Mutating a minibinder against a Labilithrix DUF2199 protein

The target is a DUF2199 domain-containing protein from Labilithrix.

Target sequence: MAFRCTACDADHEALPDLGMRAPDPYLAVPEDERAARTTFSEDRCTVEDDDGVHYFVRGVLYIPIHGQDEPFGLGVWVSQSRTNYERYERNEDMEPTFGWLVNRIGHYAEDTLLLKTRVHFHGGTSRPTFELEPTAHPLALDQRCGISLARAWEIVHRYLPN

Starting binder sequence: MIEEIRELLKIEDAEELKRALYVYAAENGMLFEWDEDLSPLRRGLNRAFNRYFEELPRMADSDKVKEAVEGLVEELKEVLAEN

The two are predicted to dock like this:
């Protein structure tokens, strides 16, 4: 889908996906300790600390766009229990689980860490999708009320030049 | 509830109305459907709110947003009358 962007005065074909590269707990591990304390791939991550091993999966937080069929997709990481992480790793059929958002998304005034999500698994090579607990948090508000296409492009332009 | 939502309907801007309605629903537990043992009344109220919030996010037209909120009011009246 294309539109004329008022922020950069250019035509855009489609919104690019944005995504957090890793869970914030992974990034908090000093680089010289990561080999010993973590495992990391494109879609899964473990981090060991004094409290034990923590398990994370990557998925998509979709935010509806006003007047469009295609939503804005934001790649983020959430926690999982060991049991659910291992079931996902084995590609088992899974009912929805819960997970805590482990990325700080910088363009929200209220901190996004530890927001509760319902995690939907889709099997195969499809990434999980996340539904935020319906609180008054601005991210949950955006997911439930949608954002304008212009606003979505404003967010994209903060991360990608033109 | 009905009176409060009708007060929100005085908001002319569709985006502002949607946000205000969402905040009202969230703060009063009307969108909470996760693993709660709800009374029949509460379940009816939550179902009504969630049904309207399936389509509302994609609506850009102010008249359609207000029409949807009016529909929610009518459904809530029916739920309240039955309980």
């Amino acid at each position: 889908m294309a539109f004329r962007c008022t922020a950069c005065d250019a035509d855009h074909e489609a919104l690019p996906d944005l995504g957090m590269r890793a869970p914030d707990p992974y990034l908090a591990v000093p680089e010289d300790e990561r080999a010993a304390r973590t495992t990391f791939s494109e879609d899964r991550c473990t981090v060991e600390d004094d409290d034990g091993v923590h398990y994370f999966v990557r998925g998509v937080l979709y935010i509806p766009i006003h007047g469009q069929d295609e939503p804005f997709g934001l790649g983020v990481w959430v926690s999982q229990s060991r049991t659910n992480y291992e079931r996902y790793e084995r590609n088992e059929d899974m009912e929805p689980t819960f997970g805590w958002l482990v990325n700080r998304i910088g363009h929200y005034a209220e901190d996004t860490l530890l927001l509760k999500t319902r995690v939907h698994f889709h099997g195969g090579t499809s990434r999980p999708t996340f539904e935020l607990e319906p609180t008054a948090h601005p991210l949950a508000l955006d997911q439930r009320c949608g954002i304008s296409l212009a606003r979505a492009w404003e967010i994209v332009h903060r991360y990608l030049p033109n | 509830m009905i009176e409060e939502i009708r007060e929100l309907l005085k908001i002319e801007d569709a985006e502002e109305l949607k946000r205000a309605l969402y905040v009202y629903a969230a703060e009063n537990g009307m969108l909470f459907e996760w693993d709660e043992d709800l009374s029949p009344l509460r379940r009816g109220l939550n179902r009504a709110f969630n049904r309207y919030f399936e389509e509302l996010p994609r609506m850009a037209d102010s008249d359609k947003v207000k029409e949807a909120v009016e529909g929610l009011v009518e459904e809530l009246k029916e739920v309240l009358a039955e309980n």

All structures and mutation effects described here come from computation, with no experimental measurement.

Q: What happens on mutating the binder's glutamate 15 to tyrosine and tyrosine 22 to isoleucine?

A: The variant is predicted to be deleterious and cannot be placed reliably. In the parent sequence, binder Tyr22 lies against target Pro134, Thr135, Ala140, Leu141, Arg144 and Cys145 and hydrogen bonds to the Thr135 backbone. Isoleucine, shorter and without a hydroxyl, probably cannot do the same.

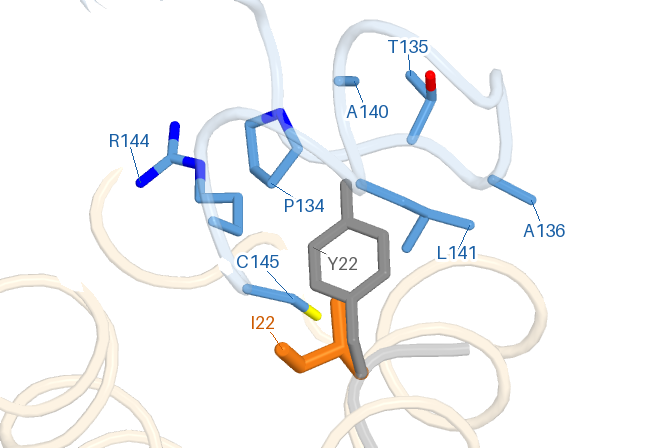
Tyrosine 22 (gray) to isoleucine (orange), with target Pro134, Thr135, Leu141 and Arg144 among the blue residues. Dashes in these pictures mark polar contacts in a single prediction; the text counts only contacts that most of the models share.

Q: What about lysine 18 to methionine with glutamate 33 to aspartate?

A: This pair is predicted to be strongly beneficial and is carried forward. In helix 2, Met18 trades a hydrogen bond to target His66 for packing against it. Loop residue Asp33 forms a salt bridge with target Arg118 that glutamate lacked, despite the like charge of target Glu131 nearby. Either mutation could account for the gain.

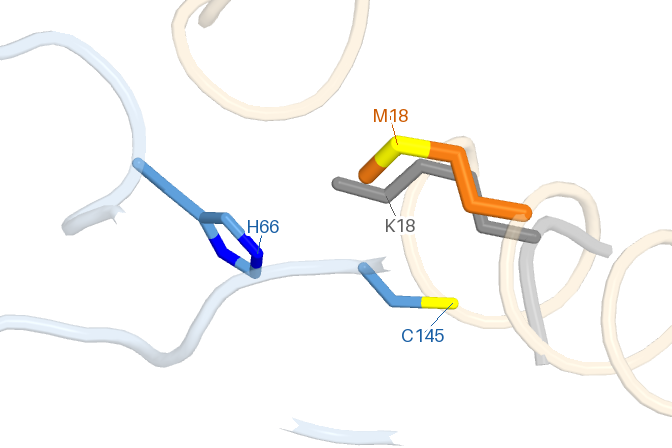
Lysine 18 to methionine, with target His66 and Cys145.

Q: How do glutamate 15 to phenylalanine and methionine 59 to proline fare?

A: They are predicted to be deleterious. Phe15 touches target His66 as glutamate did, and position 59 still has no lasting partner. Binder Pro57 loses target Pro64 and Cys145, suggesting that the new proline rearranges this loop.

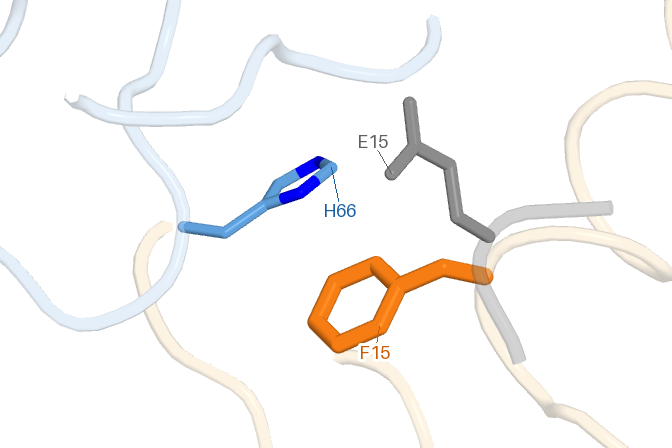
Glutamate 15 to phenylalanine, beside target His66.

Q: What follows from methionine 18 to lysine, arginine 19 to asparagine and phenylalanine 53 to leucine?

A: The prediction is strongly deleterious, with no dependable binding mode. The parent's Arg19 pairs with target Asp142, hydrogen bonds to the backbone of target Gly146 and rests on target Leu141 and Cys145. Asparagine lacks that charge and reach, though altered packing at positions 18 and 53 may also matter.

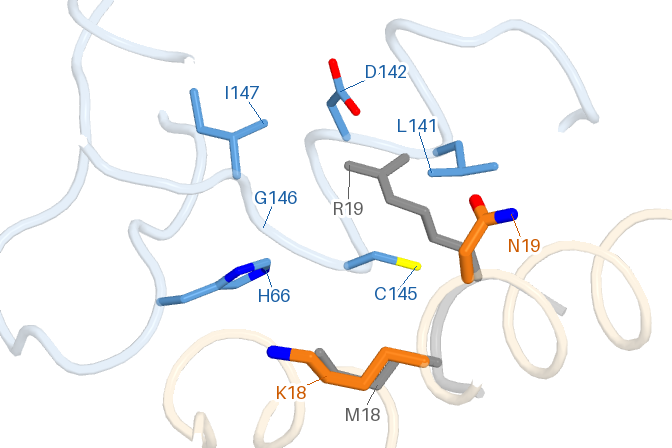
Arginine 19 to asparagine and methionine 18 to lysine, overlaid on the earlier pose near target His66, Leu141 and Asp142.

Q: And alanine 60 to isoleucine with aspartate 61 to glutamate?

A: Predicted to be beneficial, this variant becomes the parent sequence. Ala60 only grazed target Gly67, and Asp61 had no regular contact. Now Ile60 meets target His66 and Glu61 meets target Gly67, plausibly because longer side chains span the gap between the loops.

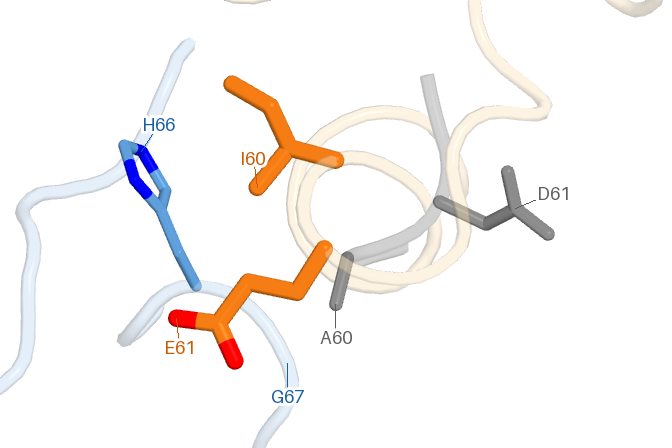
Alanine 60 to isoleucine and aspartate 61 to glutamate, with target His66 and Gly67.

Q: What do glutamate 15 to phenylalanine and serine 62 to glutamate do?

A: Together they are predicted to be strongly deleterious. Local contacts do not explain this, since Phe15 keeps target His66 and position 62 stays unengaged. Elsewhere, binder Trp34 and Asn50 lose hydrogen bonds to target Glu131 and Arg144, respectively.

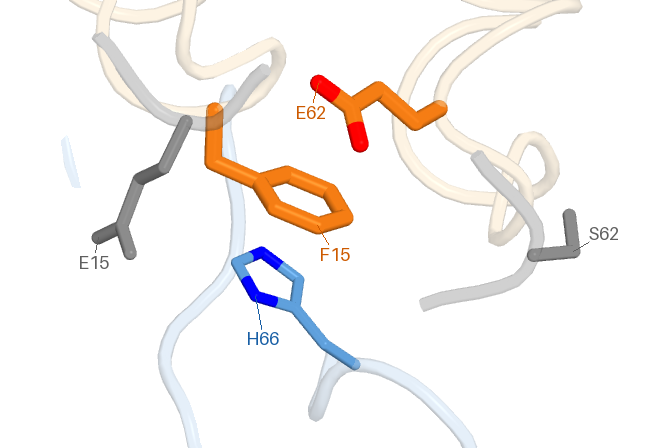
Glutamate 15 to phenylalanine and serine 62 to glutamate, with target His66.

Q: What about leucine 31 to histidine, phenylalanine 53 to tyrosine and glutamate 61 to aspartate?

A: These are predicted to be strongly deleterious, leaving the pose uncertain. The parent's Leu31 and Phe53 lie against target Pro134 and Arg144, respectively. More polar replacements may suit that packing poorly, and Asp61 may fall short of target Gly67.

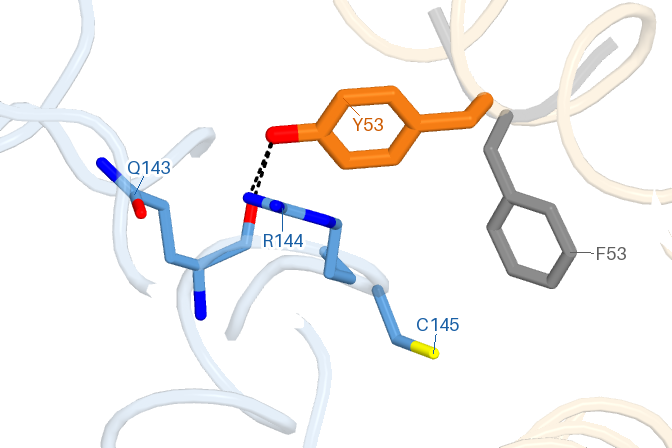
Phenylalanine 53 to tyrosine, near target Gln143, Arg144 and Cys145.

Q: How does the binder respond to tyrosine 22 to methionine, alanine 26 to tyrosine and aspartate 33 to glutamate?

A: The effect is predicted to be strongly deleterious, and no clear pose emerges. Methionine lacks tyrosine's ring and hydroxyl, Tyr26 may crowd target Thr135 where alanine fitted, and Glu33 may forfeit the salt bridge to target Arg118.

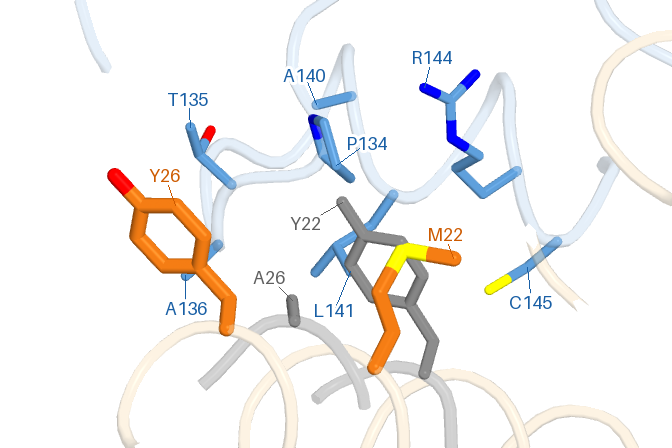
Tyrosine 22 to methionine and alanine 26 to tyrosine, near target Pro134, Thr135 and Leu141.

Q: What comes of glutamate 54 to lysine with methionine 59 to proline?

A: A strongly deleterious effect is predicted. Both positions previously lacked stable contacts. Lys54 gains a backbone hydrogen bond to target Arg144 and Pro59 brushes target Asp69 and Pro71, but the binder shifts and loses its salt bridge to target Arg118, which may outweigh those gains.

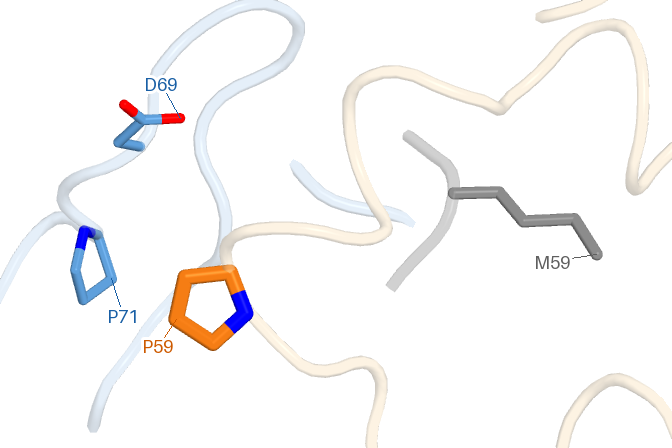
Methionine 59 to proline near target Asp69 and Pro71, with the old binder overlaid on the new pose.

Q: And tyrosine 22 to histidine, aspartate 33 to glutamine and phenylalanine 53 to leucine?

A: The combination is predicted to be deleterious. The smaller His22 retains only target Arg144 and Cys145, uncharged Gln33 gives up target Arg118, and Leu53 loses target Arg144. Any of these losses could contribute.

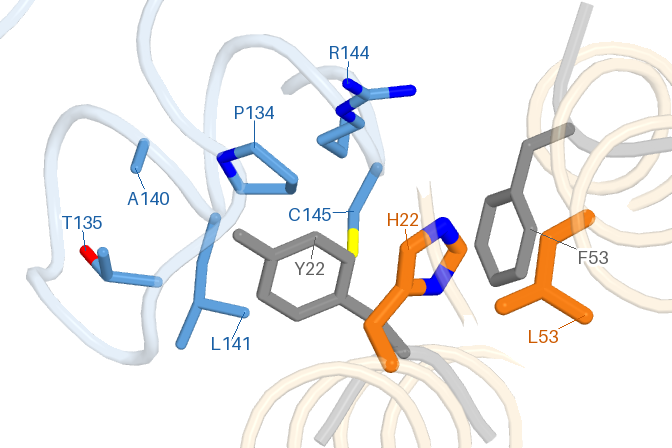
Tyrosine 22 to histidine and phenylalanine 53 to leucine, near target Thr135, Arg144 and Cys145.

Q: What happens with leucine 31 to threonine, tyrosine 52 to histidine and isoleucine 60 to alanine?

A: This variant is predicted to be strongly deleterious. Thr31 only skims target Pro134, and Ala60 lets go of target His66, consistent with smaller side chains burying less surface. Position 52 has no steady partner either way.

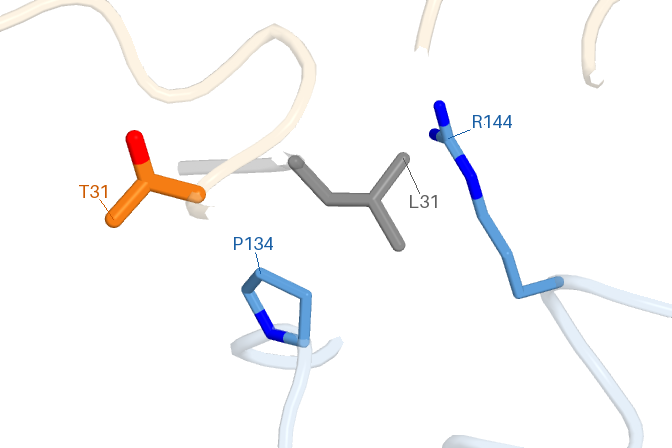
Leucine 31 to threonine, with target Pro134 and Arg144.

Q: How do arginine 42 to lysine and tyrosine 52 to histidine fare?

A: They are predicted to be strongly deleterious. Neither helix 3 position engages the target, yet the salt bridge to target Arg118 and hydrogen bonds to target Glu131 and Arg144 disappear. An indirect effect through the binder's fold is possible.

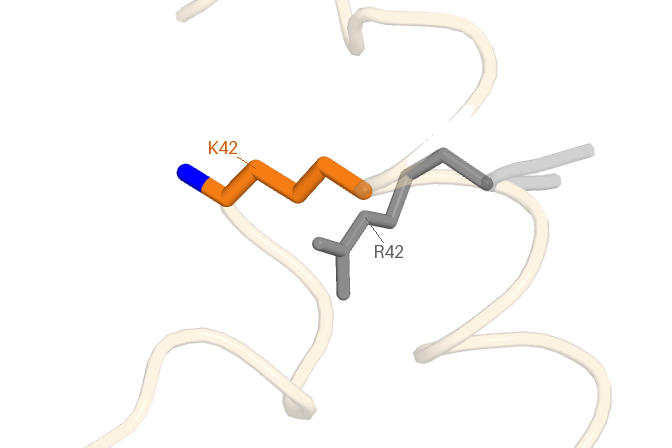
Arginine 42 to lysine, with no target residue close enough to draw.

Q: What about tyrosine 22 to phenylalanine with glutamate 61 to aspartate?

A: The pair is predicted to be strongly deleterious, with no trustworthy placement. Phenylalanine keeps the ring but lacks the hydroxyl that presumably bonds to target Thr135. Shortening Glu61 beside target Gly67 could also be responsible.

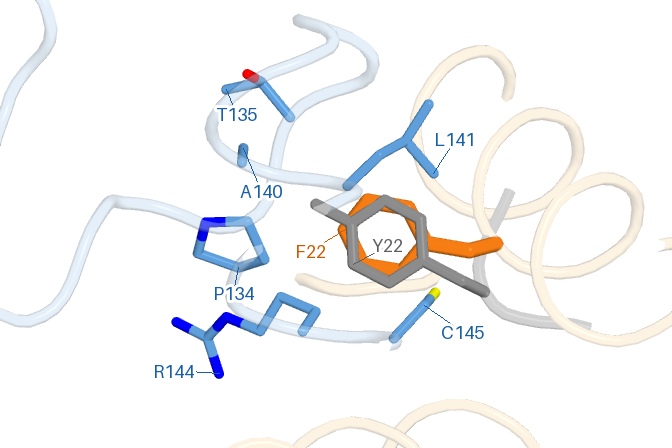
Tyrosine 22 to phenylalanine, near target Pro134, Thr135 and Arg144.

Q: What follows from glutamate 15 to phenylalanine, leucine 17 to arginine and methionine 59 to proline?

A: The set is predicted to be beneficial, and all three enter the parent sequence. Pro59 now nestles against target Gly67 and Gln68, while binder Ile60 gains target Pro64. Phe15 keeps target His66, and Arg17 has no consistent contact. Phe15 and Pro59 were unfavorable together earlier, so the difference probably involves Arg17 or the Ile60 and Glu61 acquired since.

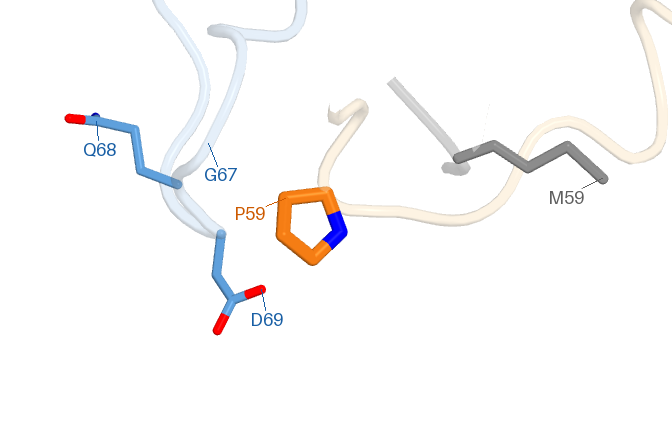
Methionine 59 to proline near target Gly67, Gln68 and Asp69, with the old binder overlaid on the new pose.

Q: What do tyrosine 22 to valine, leucine 56 to isoleucine and isoleucine 60 to alanine do?

A: They are predicted to be strongly deleterious, and the pose is unresolved. Valine probably cannot fill Tyr22's site, nor alanine replace Ile60 against target Pro64, His66 and Cys145. The parent's Leu56 only grazes target Arg144.

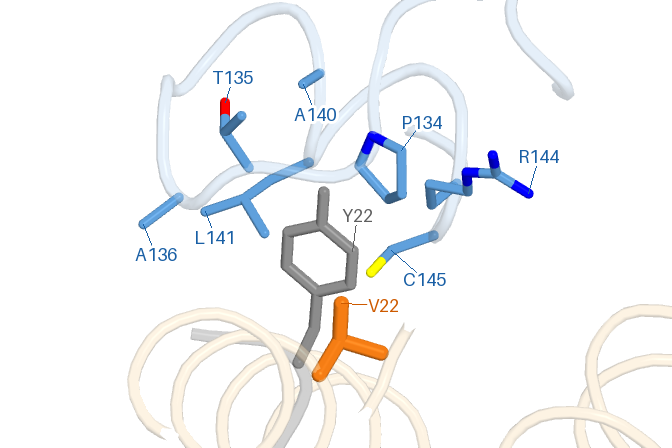
Tyrosine 22 to valine, near target Thr135, Leu141 and Cys145.

Q: And glycine 44 to methionine with tyrosine 52 to histidine?

A: Here the prediction is strongly deleterious. Neither position holds the target before or after, but the binder moves and its Tyr22 loses target Pro134 and Thr135, including the hydrogen bond. This suggests an indirect effect from helix 3.

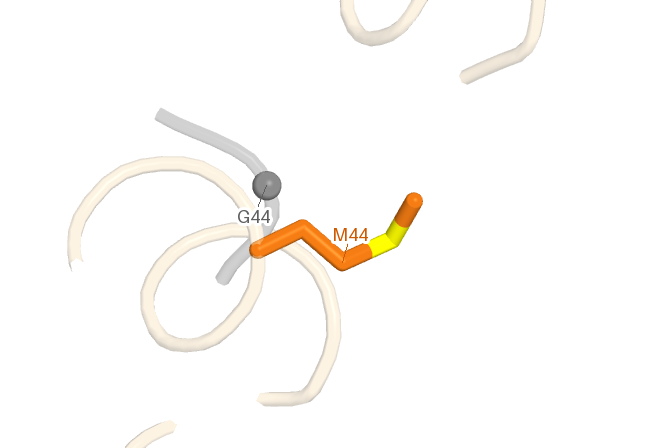
Glycine 44 to methionine, with the old binder overlaid on the new pose and no target residue nearby.

Q: What comes of phenylalanine 15 to arginine with phenylalanine 32 to tryptophan?

A: The variant is predicted to be strongly deleterious. Arg15 adds a hydrogen bond to target His66, and Trp32 reaches target Pro134 as well as Glu133. Binder Ile60 loses target Cys145, but the contacts hardly explain so large a decline.

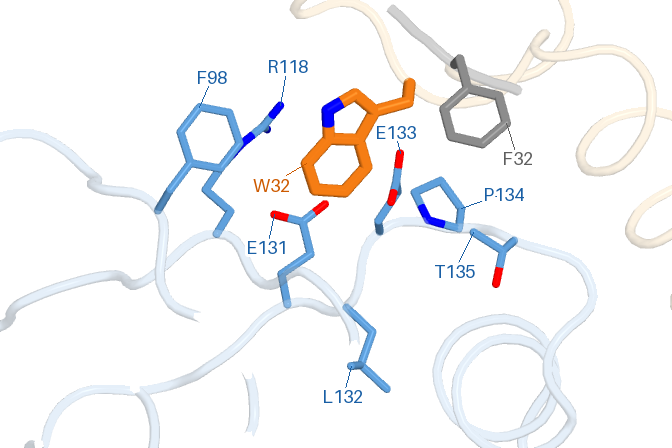
Phenylalanine 32 to tryptophan, near target Arg118, Glu133 and Pro134.

Q: How do methionine 18 to leucine and proline 59 to tyrosine fare?

A: These mutations are predicted to be strongly deleterious. Leu18 preserves packing against target Cys145, but Tyr59 loses target Gly67 and Gln68, and the binder shifts. Proline's rigidity may help position the loop in this parent sequence.

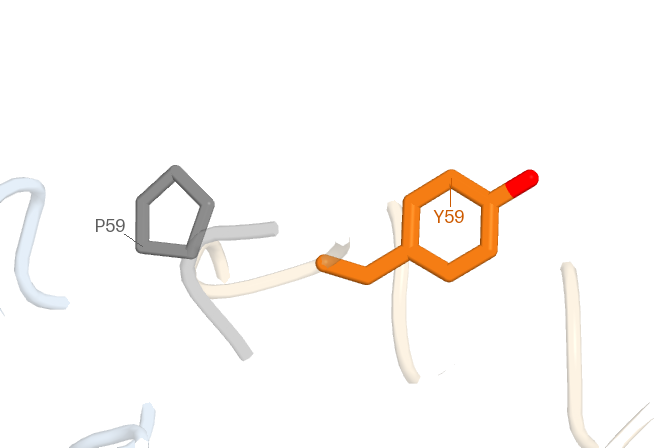
Proline 59 to tyrosine, with the old binder overlaid on the new pose and no target residue nearby.

The best design carries Phe15, Arg17, Met18, Asp33, Pro59, Ile60 and Glu61, together predicted to be strongly beneficial relative to the start.

Final binder sequence: MIEEIRELLKIEDAFERMRALYVYAAENGMLFDWDEDLSPLRRGLNRAFNRYFEELPRPIESDKVKEAVEGLVEELKEVLAEN

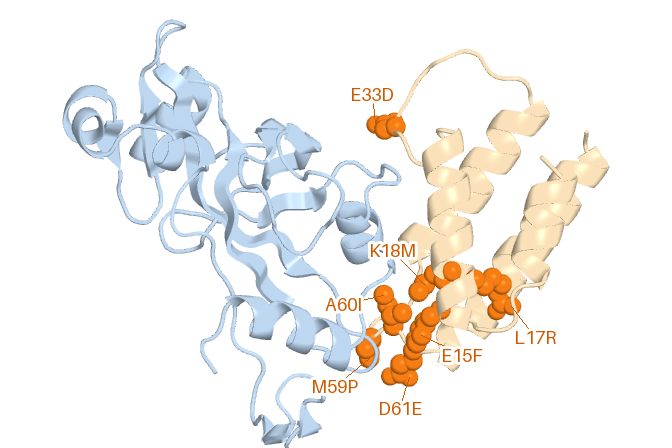
The final complex, with the target pale blue, the binder pale orange and the mutated side chains as orange spheres.

The predictions favor a binder whose helix 2 sets Tyr22 between target Pro134 and Cys145, hydrogen bonded to the target's Thr135 backbone, and a long, positive Arg19 against target Asp142. Hydrophobic binder residues surround them: Phe15 on target His66, Met18 and Phe53 on target Cys145, Leu31 on target Pro134 and a small Ala26 on target Thr135. The target loop from Pro64 to Gln68 is best matched by rigid Pro59, bulky Ile60 and Glu61 together. Binder Asp33 is retained, although its salt bridge is not among the final contacts.

The predictions disfavor replacing binder Tyr22 or Phe53, shortening Ile60 or Glu61, and placing histidine at position 52, outside the interface. Each of these mutations comes with others, so the advice rests on recurring patterns rather than isolated effects.